# An antibody Fv against a Mycena hydrophobin

A phenylalanine, set in a short helical stretch between a proline and a second phenylalanine, is the landmark of this site on a hydrophobin from Mycena. Around it lie loops rich in charged and polar side chains. Every structure and binding effect described here is a computed prediction and may be mistaken.

Target: MFNSKALLASTLAALVSFTVASPAKPSPDAGTTVTACTGSFGTGCLPVSVSFGVCTNLNDALSGEVTSVNVPDGLICTFFEGFGCSDAHISLQQGTYDFRFTNPFFDKQAHSLNCSPQ

Starting Fv: VH: DVQLVESGGGLVQPGGSRKLSCAASGFTFSSYRMHWVRQAPEKGLEWVAYINKDGYVKYYADTVKGRFTISRDNPKNTLFLQMTSLRSEDTAMYYCARSLENSPSYRYVMDVWGAGTTVTVSS VL: DIQLTQSPASLAVSLGQRVTISCRASESVSGELGSGLQWYQQKPGQPPKLLIYAASNLQSGVPARFSGSGSGTDFSLNIHPVEEDDIAMYFCQQGFLRPATFGGGTKLEIK

Computed backbone of the complex, before any changes:
């Protein structure tokens, strides 16, 4: 409880310590957007908002219907057959993938994904 | 002994309903994805339905979509197929089958099959 | 849907001969992770039994005289030497793209 980091709170000082912070960056905590499409890339595409390290279930339009994806630079995303990141999966680094050609066993199979920085 | 035993078949009238069961033994049922496959004398083998390990992901052949529901009860080691709005072309031997292990490549590789149960749809 | 066409529809051979059964898919069933093509044997009154998966992998307990080959759209099941126990129907099946589909079958008899 004392992760005293609470102490850091003591201050706005934090806001004074500017610069540096090593990885301080205002890295966007939330994460980013992965594009998932129900056809070849460019067809039936929807954005999927993901938080890093957190499982995201695909919405009704994409769940079990994804044929292609774009994984943004610097990320690795694991796509899962089950909801809640369960069952069989594949992991994809940054890039654009059309599952019919690159991972045909997984075409129209994904129901959830989990992405993290590489 | 890995074994799958189907039951619940029989004669049913067109438009009727029937629920098939498949009792699994000799393996950890909840670790395996499962299928129903049917075989009619003139049409050969037709994949009917798929269900994943926890039972929440399901796929159906277009010929049965909207009429059949696959489900599983993992604590009881049992797979089900609820069939409704039955038609004469649903007449077949119905097999339950388990997938070979956990890989996307092997989802439709069916390494163990039951002996089947026959559904006959006739007036 | 991917259609699978088997040939021949039936054949009769002498014991000890080689049998080759062909399966042709209407579109490729192979990718970087391998082929989604299986072979099953079905004897009268029995369910199908898995012989070969992913085009060329022999299932545990299946005699080595069975082998599978092929990629893309063209696949073969080979039986050599043929034994009396091999009298059965043989089916290819793809699980590369949903829905999974089966070939029409090949009946093997011994002369």
């Amino acid at each position: 409880m004392f992760n005293s980091k609470a102490l850091l709170a003591s201050t706005l000082a934090a806001l004074v310590s500017f610069t540096v912070a090593s990885p301080a960056k205002p890295s966007p905590d939330a994460g980013t957007t992965v594009t998932a499409c129900t056809g070849s890339f460019g067809t039936g595409c929807l954005p999927v908002s993901v938080s890093f390290g957190v499982c995201t279930n695909l919405n009704d339009a994409l769940s079990g219907e994804v044929t292609s994806v774009n994984v943004p630079d610097g990320l690795i995303c694991t796509f899962f057959e089950g909801f809640g990141c369960s069952d069989a999966h594949i992991s994809l680094q940054q890039g654009t993938y059309d599952f019919r050609f690159t991972n045909p066993f997984f075409d129209k199979q994904a129901h959830s994904l989990n992405c993290s920085p590489q | 002994d890995v074994q799958l035993v189907e039951s619940g078949g029989g004669l049913v009238q067109p438009g009727g309903s029937r629920k098939l069961s498949c009792a699994a033994s000799g393996f950890t049922f909840s670790s395996y994805r499962m299928h129903w496959v049917r075989q009619a004398p003139e049409k050969g083998l037709e994949w009917v339905a798929y269900i994943n390990k926890d039972g929440y992901v399901k796929y159906y052949a277009d010929t049965v979509k909207g009429r059949f529901t696959i489900s599983r009860d993992n604590p009881k080691n049992t797979l089900f197929l609820q069939m409704t709005s039955l038609r004469s072309e649903d007449t077949a031997m119905y097999y339950c089958a388990r997938s070979l292990e956990n890989s996307p490549s092997y989802r439709y590789v069916m390494d163990v099959w039951g002996a089947g149960t026959t559904v006959t749809v006739s007036s | 849907d991917i259609q699978l066409t088997q040939s021949p529809a039936s054949l009769a051979v002498s014991l000890g001969q080689r049998v080759t059964i062909s399966c042709r898919a209407s579109e490729s069933v192979s990718g970087e992770l391998g082929s989604g093509l299986q072979w099953y044997q079905q004897k009268p009154g029995q369910p199908p039994k898995l012989l070969i998966y992913a085009a060329s992998n022999l299932q545990s307990g299946v005699p080595a005289r069975f082998s599978g080959s092929g990629s893309g759209t063209d696949f073969s099941l080979n039986i050599h030497p043929v034994e009396e126990d091999d009298i059965a129907m043989y089916f290819c099946q793809q699980g590369f793209l949903r829905p999974a589909t089966f070939g029409g079958g090949t009946k093997l008899e011994i002369k």

Numbering runs sequentially along each chain. Antibody residues carry the label VH or VL, and unlabelled residues belong to the target. Each step is compared with the parent, the best design up to that point.

## The CDR loops of the starting Fv

Step 1 combines VH N52Y in CDR-H2 with VL L33F in CDR-L1, and the result is a predicted loss. Neither the starting Fv nor this variant docks in a trustworthy position, so there are no contacts to explain what the added rings do.

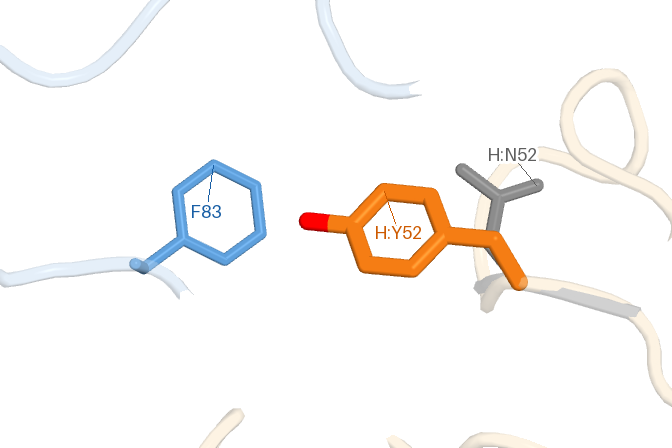
VH N52Y near Phe83, with the old binder laid onto the new pose, the old side chain gray, the new one orange and target residues blue. These views use one predicted model apiece and draw its polar contacts as dashes; the description keeps to bonds found in a majority of the models.

Step 2 makes VH S103V and S105L in CDR-H3, also a predicted loss. Small hydroxyl side chains give way to greasy ones, but the placement stays uncertain and the cause is unclear.

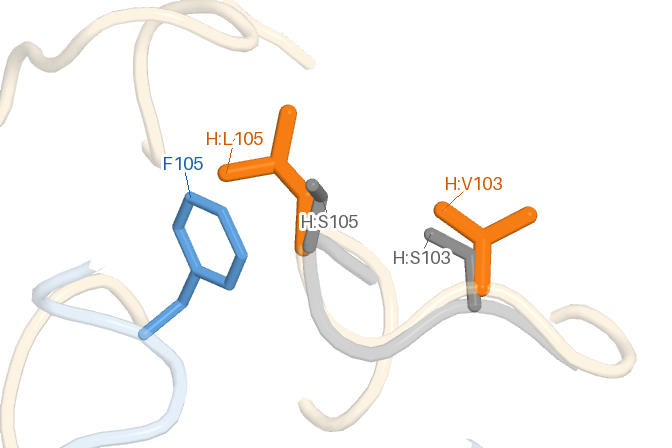
VH S103V and S105L, shown with Phe105.

A predicted loss follows in step 3 from VL S35D in CDR-L1 and G95S in CDR-L3. One adds a charge and the other restricts a flexible backbone. Without a reliable complex, we cannot tell which matters.

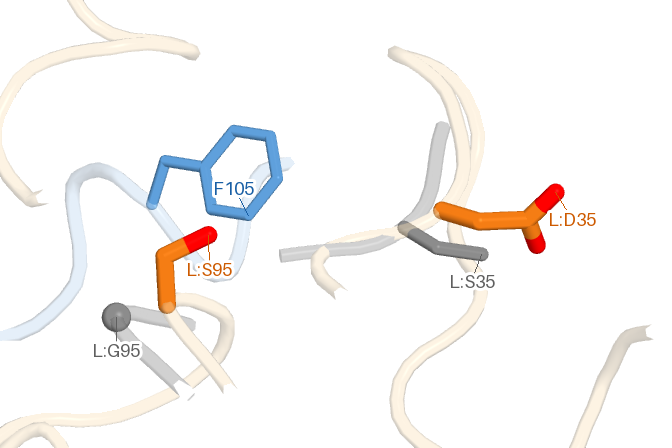
VL S35D and G95S, shown with Phe105.

Step 4 tries VL L33F alone, with essentially no predicted change. The docking is still unresolved, but the comparison suggests that VH Tyr52 is the costly replacement in step 1.

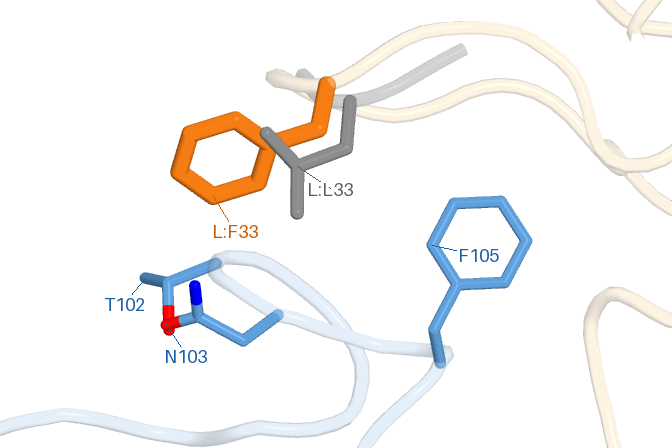
VL L33F beside Thr102, Asn103 and Phe105.

In step 5, VH N52G and D54S give a predicted loss. They trim polar groups from CDR-H2, again with no dependable geometry to interpret. The starting Fv remains the parent.

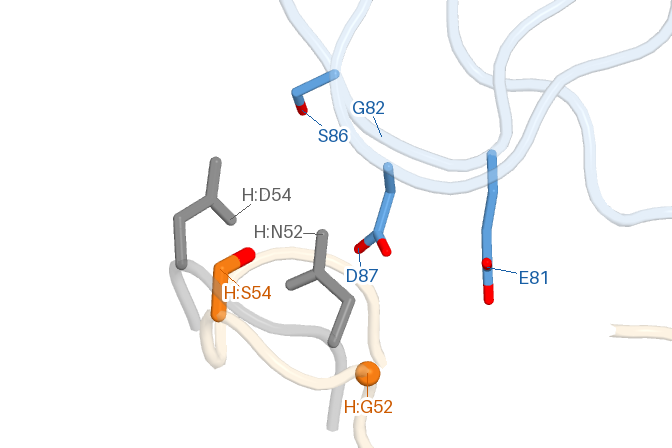
VH N52G and D54S near Glu81, Gly82, Ser86 and Asp87.

## CDR-H2 and CDR-L3

Step 6 pairs VH Y56R with VL L97Y and brings a predicted gain. A credible complex now appears. VH Arg56 lies against Phe83 and hydrogen-bonds to its backbone, a natural role for a long side chain ending in hydrogen-bond donors. VL Tyr97 only grazes Arg100 and Pro104. The arginine has the more substantial contacts, but neither replacement is tested alone, and both pass into the new parent.

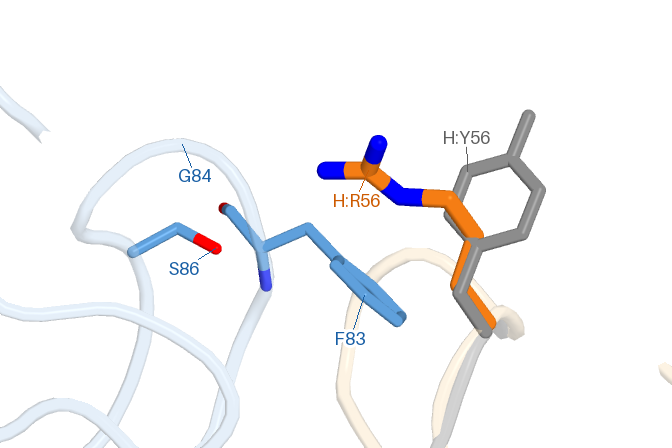
VH Y56R with Phe83, Gly84 and Ser86, the old binder laid onto the new pose.

Step 7, VL F96M on its own, is a predicted gain. The methionine rests against Pro104 and Phe105 just as the phenylalanine does, and its flexible chain probably fits those rings more easily. The surroundings shift too: VH Tyr50 and VH Val57 leave Glu81, while VH Tyr59 reaches His111. New hydrogen bonds link VH Arg107 to Gln109 and VL Tyr97 to the Arg100 backbone. The methionine is carried forward.

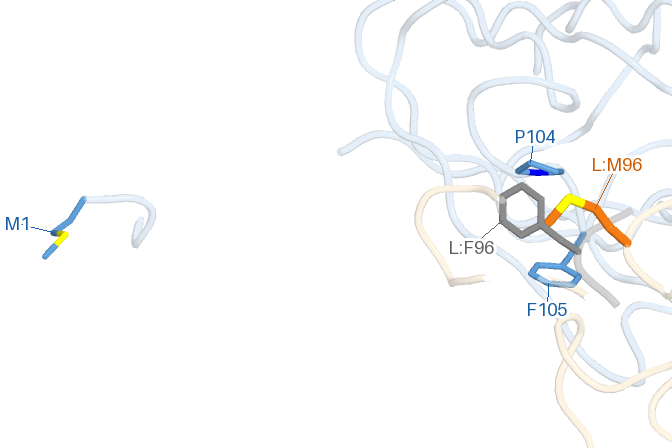
VL F96M with Pro104, Phe105 and Met1.

With VH V57H and R107S, step 8 produces a large predicted loss. In the parent, VH Val57 nestles against Phe83 and His111. VH Arg107, in CDR-H3, forms a salt bridge with Glu81 and hydrogen-bonds to Gln109 and the Phe105 backbone. The variant no longer docks convincingly. Serine has neither the reach nor the charge to tie those parts of the target together, which is a likely cause, though the bulkier histidine may contribute.

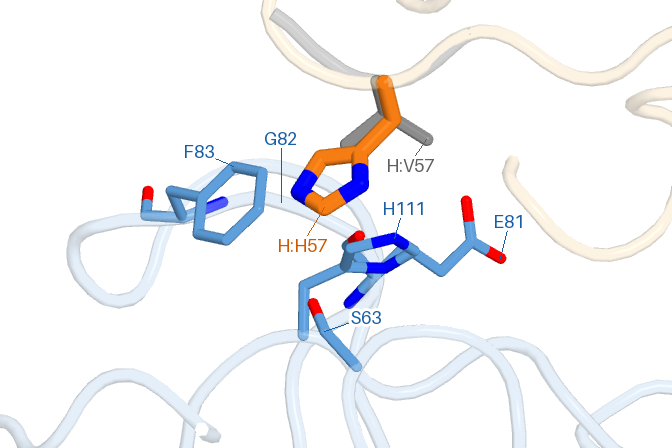
VH V57H with Glu81, Phe83 and His111, the variant laid onto the earlier design's pose.

Step 9 introduces VH Y59R and VL Y97R, for a large predicted gain. VH position 59 trades its contacts with Gln109 and its packing against His111 for a hydrogen bond to His111. VL Arg97 keeps the bond to the Arg100 backbone but comes away from Pro104. Nearby, VH Tyr50 takes up Gln109, VL Glu32 meets Asn103, and VL Arg98 releases the Lys108 backbone. Extra positive charge may suit the site's acidic residues, but these modest exchanges do not explain so large an effect. Both arginines enter the parent.

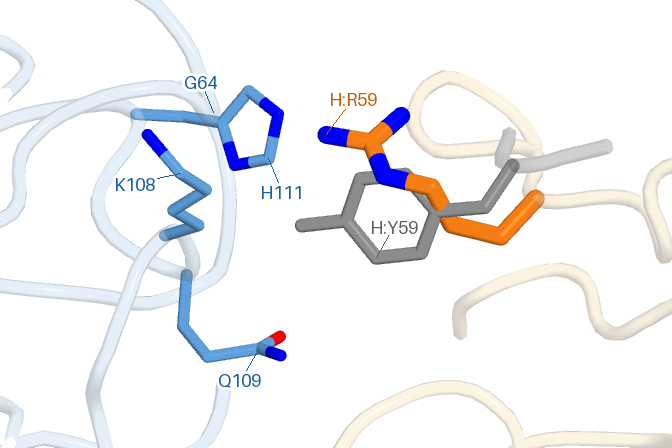
VH Y59R among Gly64, Lys108, Gln109 and His111.

## CDR-H3 and the helical stretch

Step 10, VH R59N with P104Y, yields a predicted gain. VH Asn59 gives up the His111 bond and has no lasting partner. The proline at VH position 104 touches Ala88, Phe105 and Phe106, and the tyrosine keeps these while extending to Ile90, plausibly covering the hydrophobic patch more fully.

Elsewhere, VL Glu32 gains a hydrogen bond to the Phe105 backbone, VL Arg97 a salt bridge with Asp107, and VL Arg98 a bond to the Gly64 backbone. VH Tyr50 lets go of Gln109, and VH Lys53 of Asp87. The tyrosine looks the likelier contributor, but the replacements arrive together and both are kept.

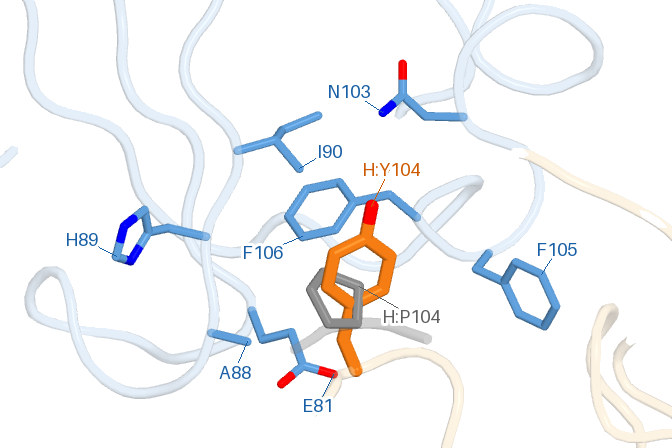
VH P104Y with Ala88, Ile90, Phe105 and Phe106.

For step 11, VH R33Y and Y104A, the outcome is a predicted loss. In CDR-H1, the salt bridge from VH Arg33 to Glu81 becomes neutral hydrogen bonds to Glu81 and Asp87. VH Ala104 reaches only Phe106, and VL Glu32 detaches from Asn103 and Phe105. The added polar contacts apparently cannot make up for the missing charge pair and packing.

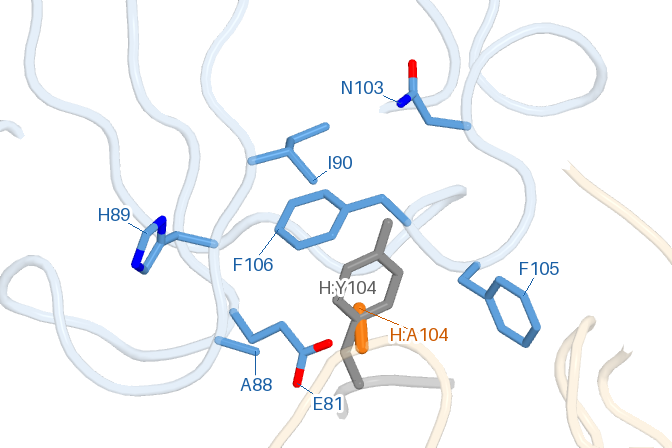
VH Y104A facing Ala88, Ile90, Phe105 and Phe106.

Step 12 makes VH S105N and VL R97L and leaves predicted binding about level, so the parent stands. The asparagine sits against Phe105 as the serine does. The leucine forfeits the Arg100 and Asp107 interactions and merely brushes Pro104. Those polar links may be worth less than they look, perhaps because water competes for them, or the asparagine may compensate.

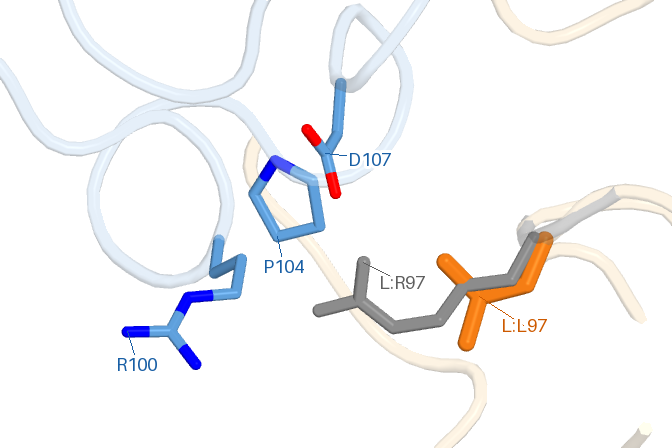
VL R97L beside Arg100, Pro104 and Asp107.

VH Y104F and VL M96W, in step 13, give a large predicted loss. VH Phe104 stays on Ala88, Phe105 and Phe106 but shifts from Ile90 toward Glu81 and Gln109. VL Trp96 still meets Pro104 and Phe105, while VL Glu32 loses its hold on Asn103 and Phe105. Taken with step 7, this suggests that rigid rings fit poorly at VL position 96, although removing the tyrosine hydroxyl could also matter.

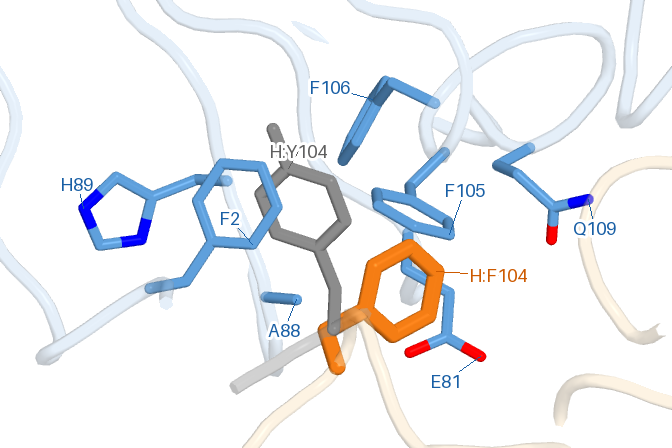
VH Y104F with Glu81, Ala88, Phe105, Phe106 and Gln109.

Step 14 combines VH Y104S with R107I, and the predicted loss is large. The serine only skims Ala88, His89 and Phe105. The isoleucine scarcely reaches Glu81 and cannot supply the arginine's salt bridge or hydrogen bonds. VL Glu32 disengages as well. CDR-H3 thus gives up both hydrophobic and polar anchors, and a new bond from VH Tyr50 to Glu81 seems a poor substitute.

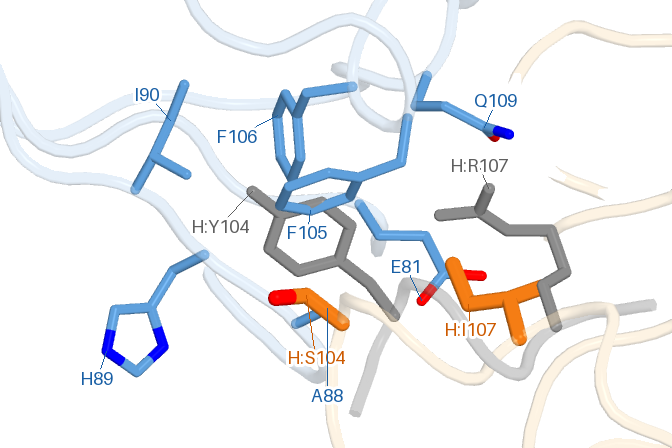
VH Y104S and R107I with Glu81, Ala88, His89, Phe105 and Gln109.

In step 15, VH R56E and Y104P amount to a predicted loss. The glutamate still leans on Phe83 but drops the backbone hydrogen bond, and it brings negative charge to an already acidic loop. The restored proline touches only Ala88 and Phe106, and the bond from VL Glu32 to the Phe105 backbone disappears. Either replacement could be responsible.

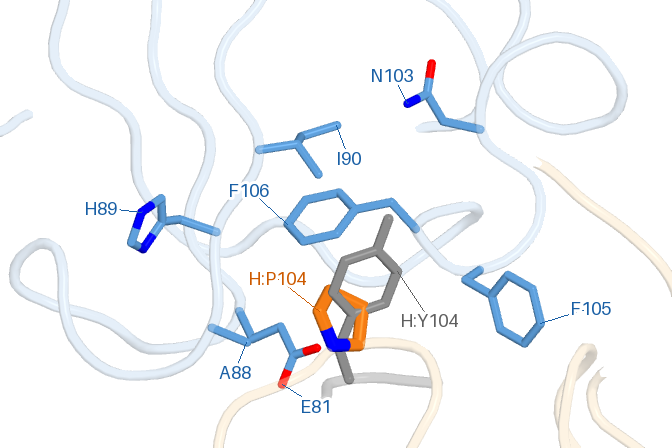
VH Y104P facing Ala88, Ile90, Phe105 and Phe106.

## CDR-L1 beside Phe105

Step 16 tries VL S30F and G34I, with no appreciable predicted change, and the parent is retained. VL Phe30 finds no steady partner, where the serine lightly touches Pro104. VL Ile34 presses against Phe105 more than the glycine does, but VL Leu33 moves off it. This looks like one hydrophobic contact exchanged for another, and new hydrogen bonds to Asn103 from VH Tyr104 and VL Glu32 bring no evident net benefit.

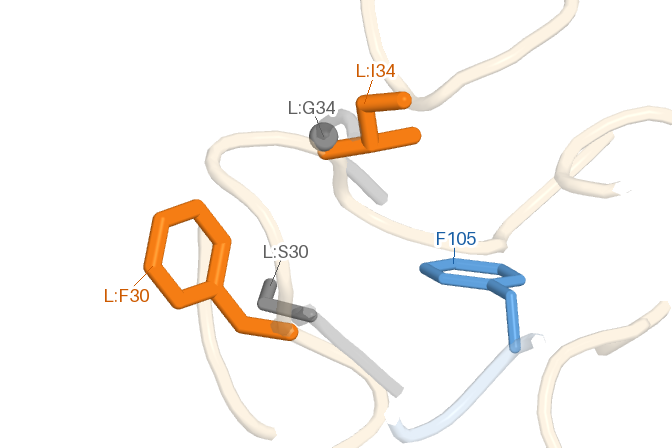
VL S30F and G34I, shown with Phe105.

Step 17, VL L33Y with G36Y, results in a large predicted loss. Both tyrosines contact Phe105, which the leucine already covers and the glycine hardly reaches. However, VH Ser105 is displaced from that ring, and VL Glu32 loses Asn103 and its bond to the Phe105 backbone. The added bulk probably crowds the space around Phe105.

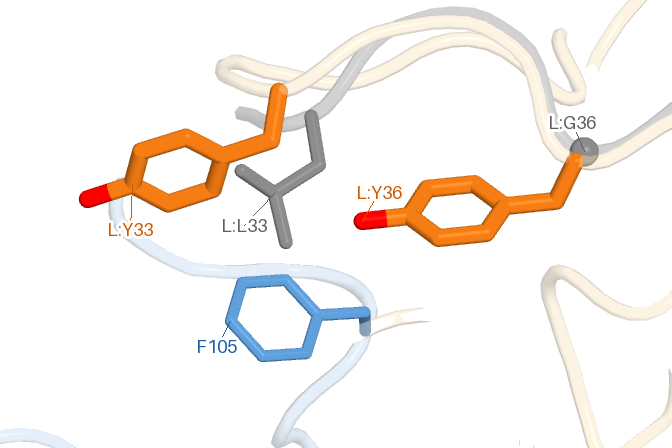
VL L33Y and G36Y, shown with Phe105.

## The assembled interface

The best design overall comes from step 10 and represents a large predicted gain over the start, with a confidently modelled interface. Its net replacements are VH Y56R, Y59N and P104Y, and VL F96M and L97R.

Final Fv: VH: DVQLVESGGGLVQPGGSRKLSCAASGFTFSSYRMHWVRQAPEKGLEWVAYINKDGRVKNYADTVKGRFTISRDNPKNTLFLQMTSLRSEDTAMYYCARSLENSYSYRYVMDVWGAGTTVTVSS VL: DIQLTQSPASLAVSLGQRVTISCRASESVSGELGSGLQWYQQKPGQPPKLLIYAASNLQSGVPARFSGSGSGTDFSLNIHPVEEDDIAMYFCQQGMRRPATFGGGTKLEIK

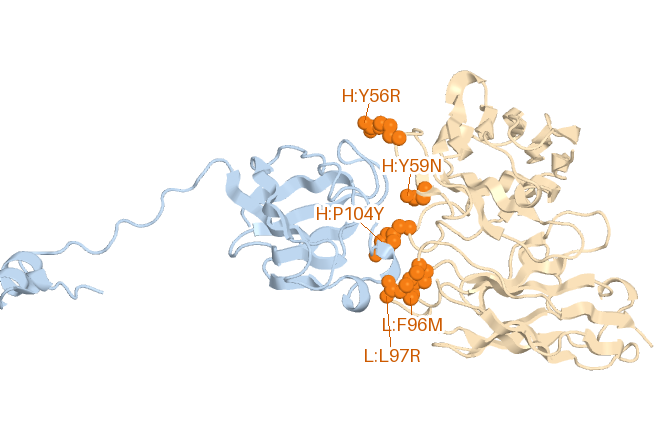
The whole final complex, with the target pale blue, the Fv pale orange and side chains that differ from the start as orange spheres.

## What the target wants

The predictions favor a snug enclosure of Phe105 by both chains. VH Tyr104 spreads across Ala88, Ile90, Phe105 and Phe106, while flexible VL Met96, aliphatic VL Leu33 and small VH Ser105 close around the Phe105 ring. Every variant that replaces VH Tyr104 is a predicted loss, though each carries a second replacement. The bond from VL Glu32 to the Phe105 backbone is a useful sign of good seating, since it vanishes in every predicted loss after step 10.

The polar surroundings appear to want long, positively charged donors. VH Arg33 and VH Arg107 pair with Glu81, the latter also bridging Gln109 and the Phe105 backbone. VH Arg56 holds Phe83 with hydrophobic support from VH Val57, and VH Asn52 offers a compact polar partner to Asp87. The need for arginine at VL position 97 is less certain, and VH position 59 need not touch the target.

The predictions argue against shrinking VH Tyr104, removing the arginines that face Glu81 and Phe83, or crowding Phe105 with large rings from the light chain.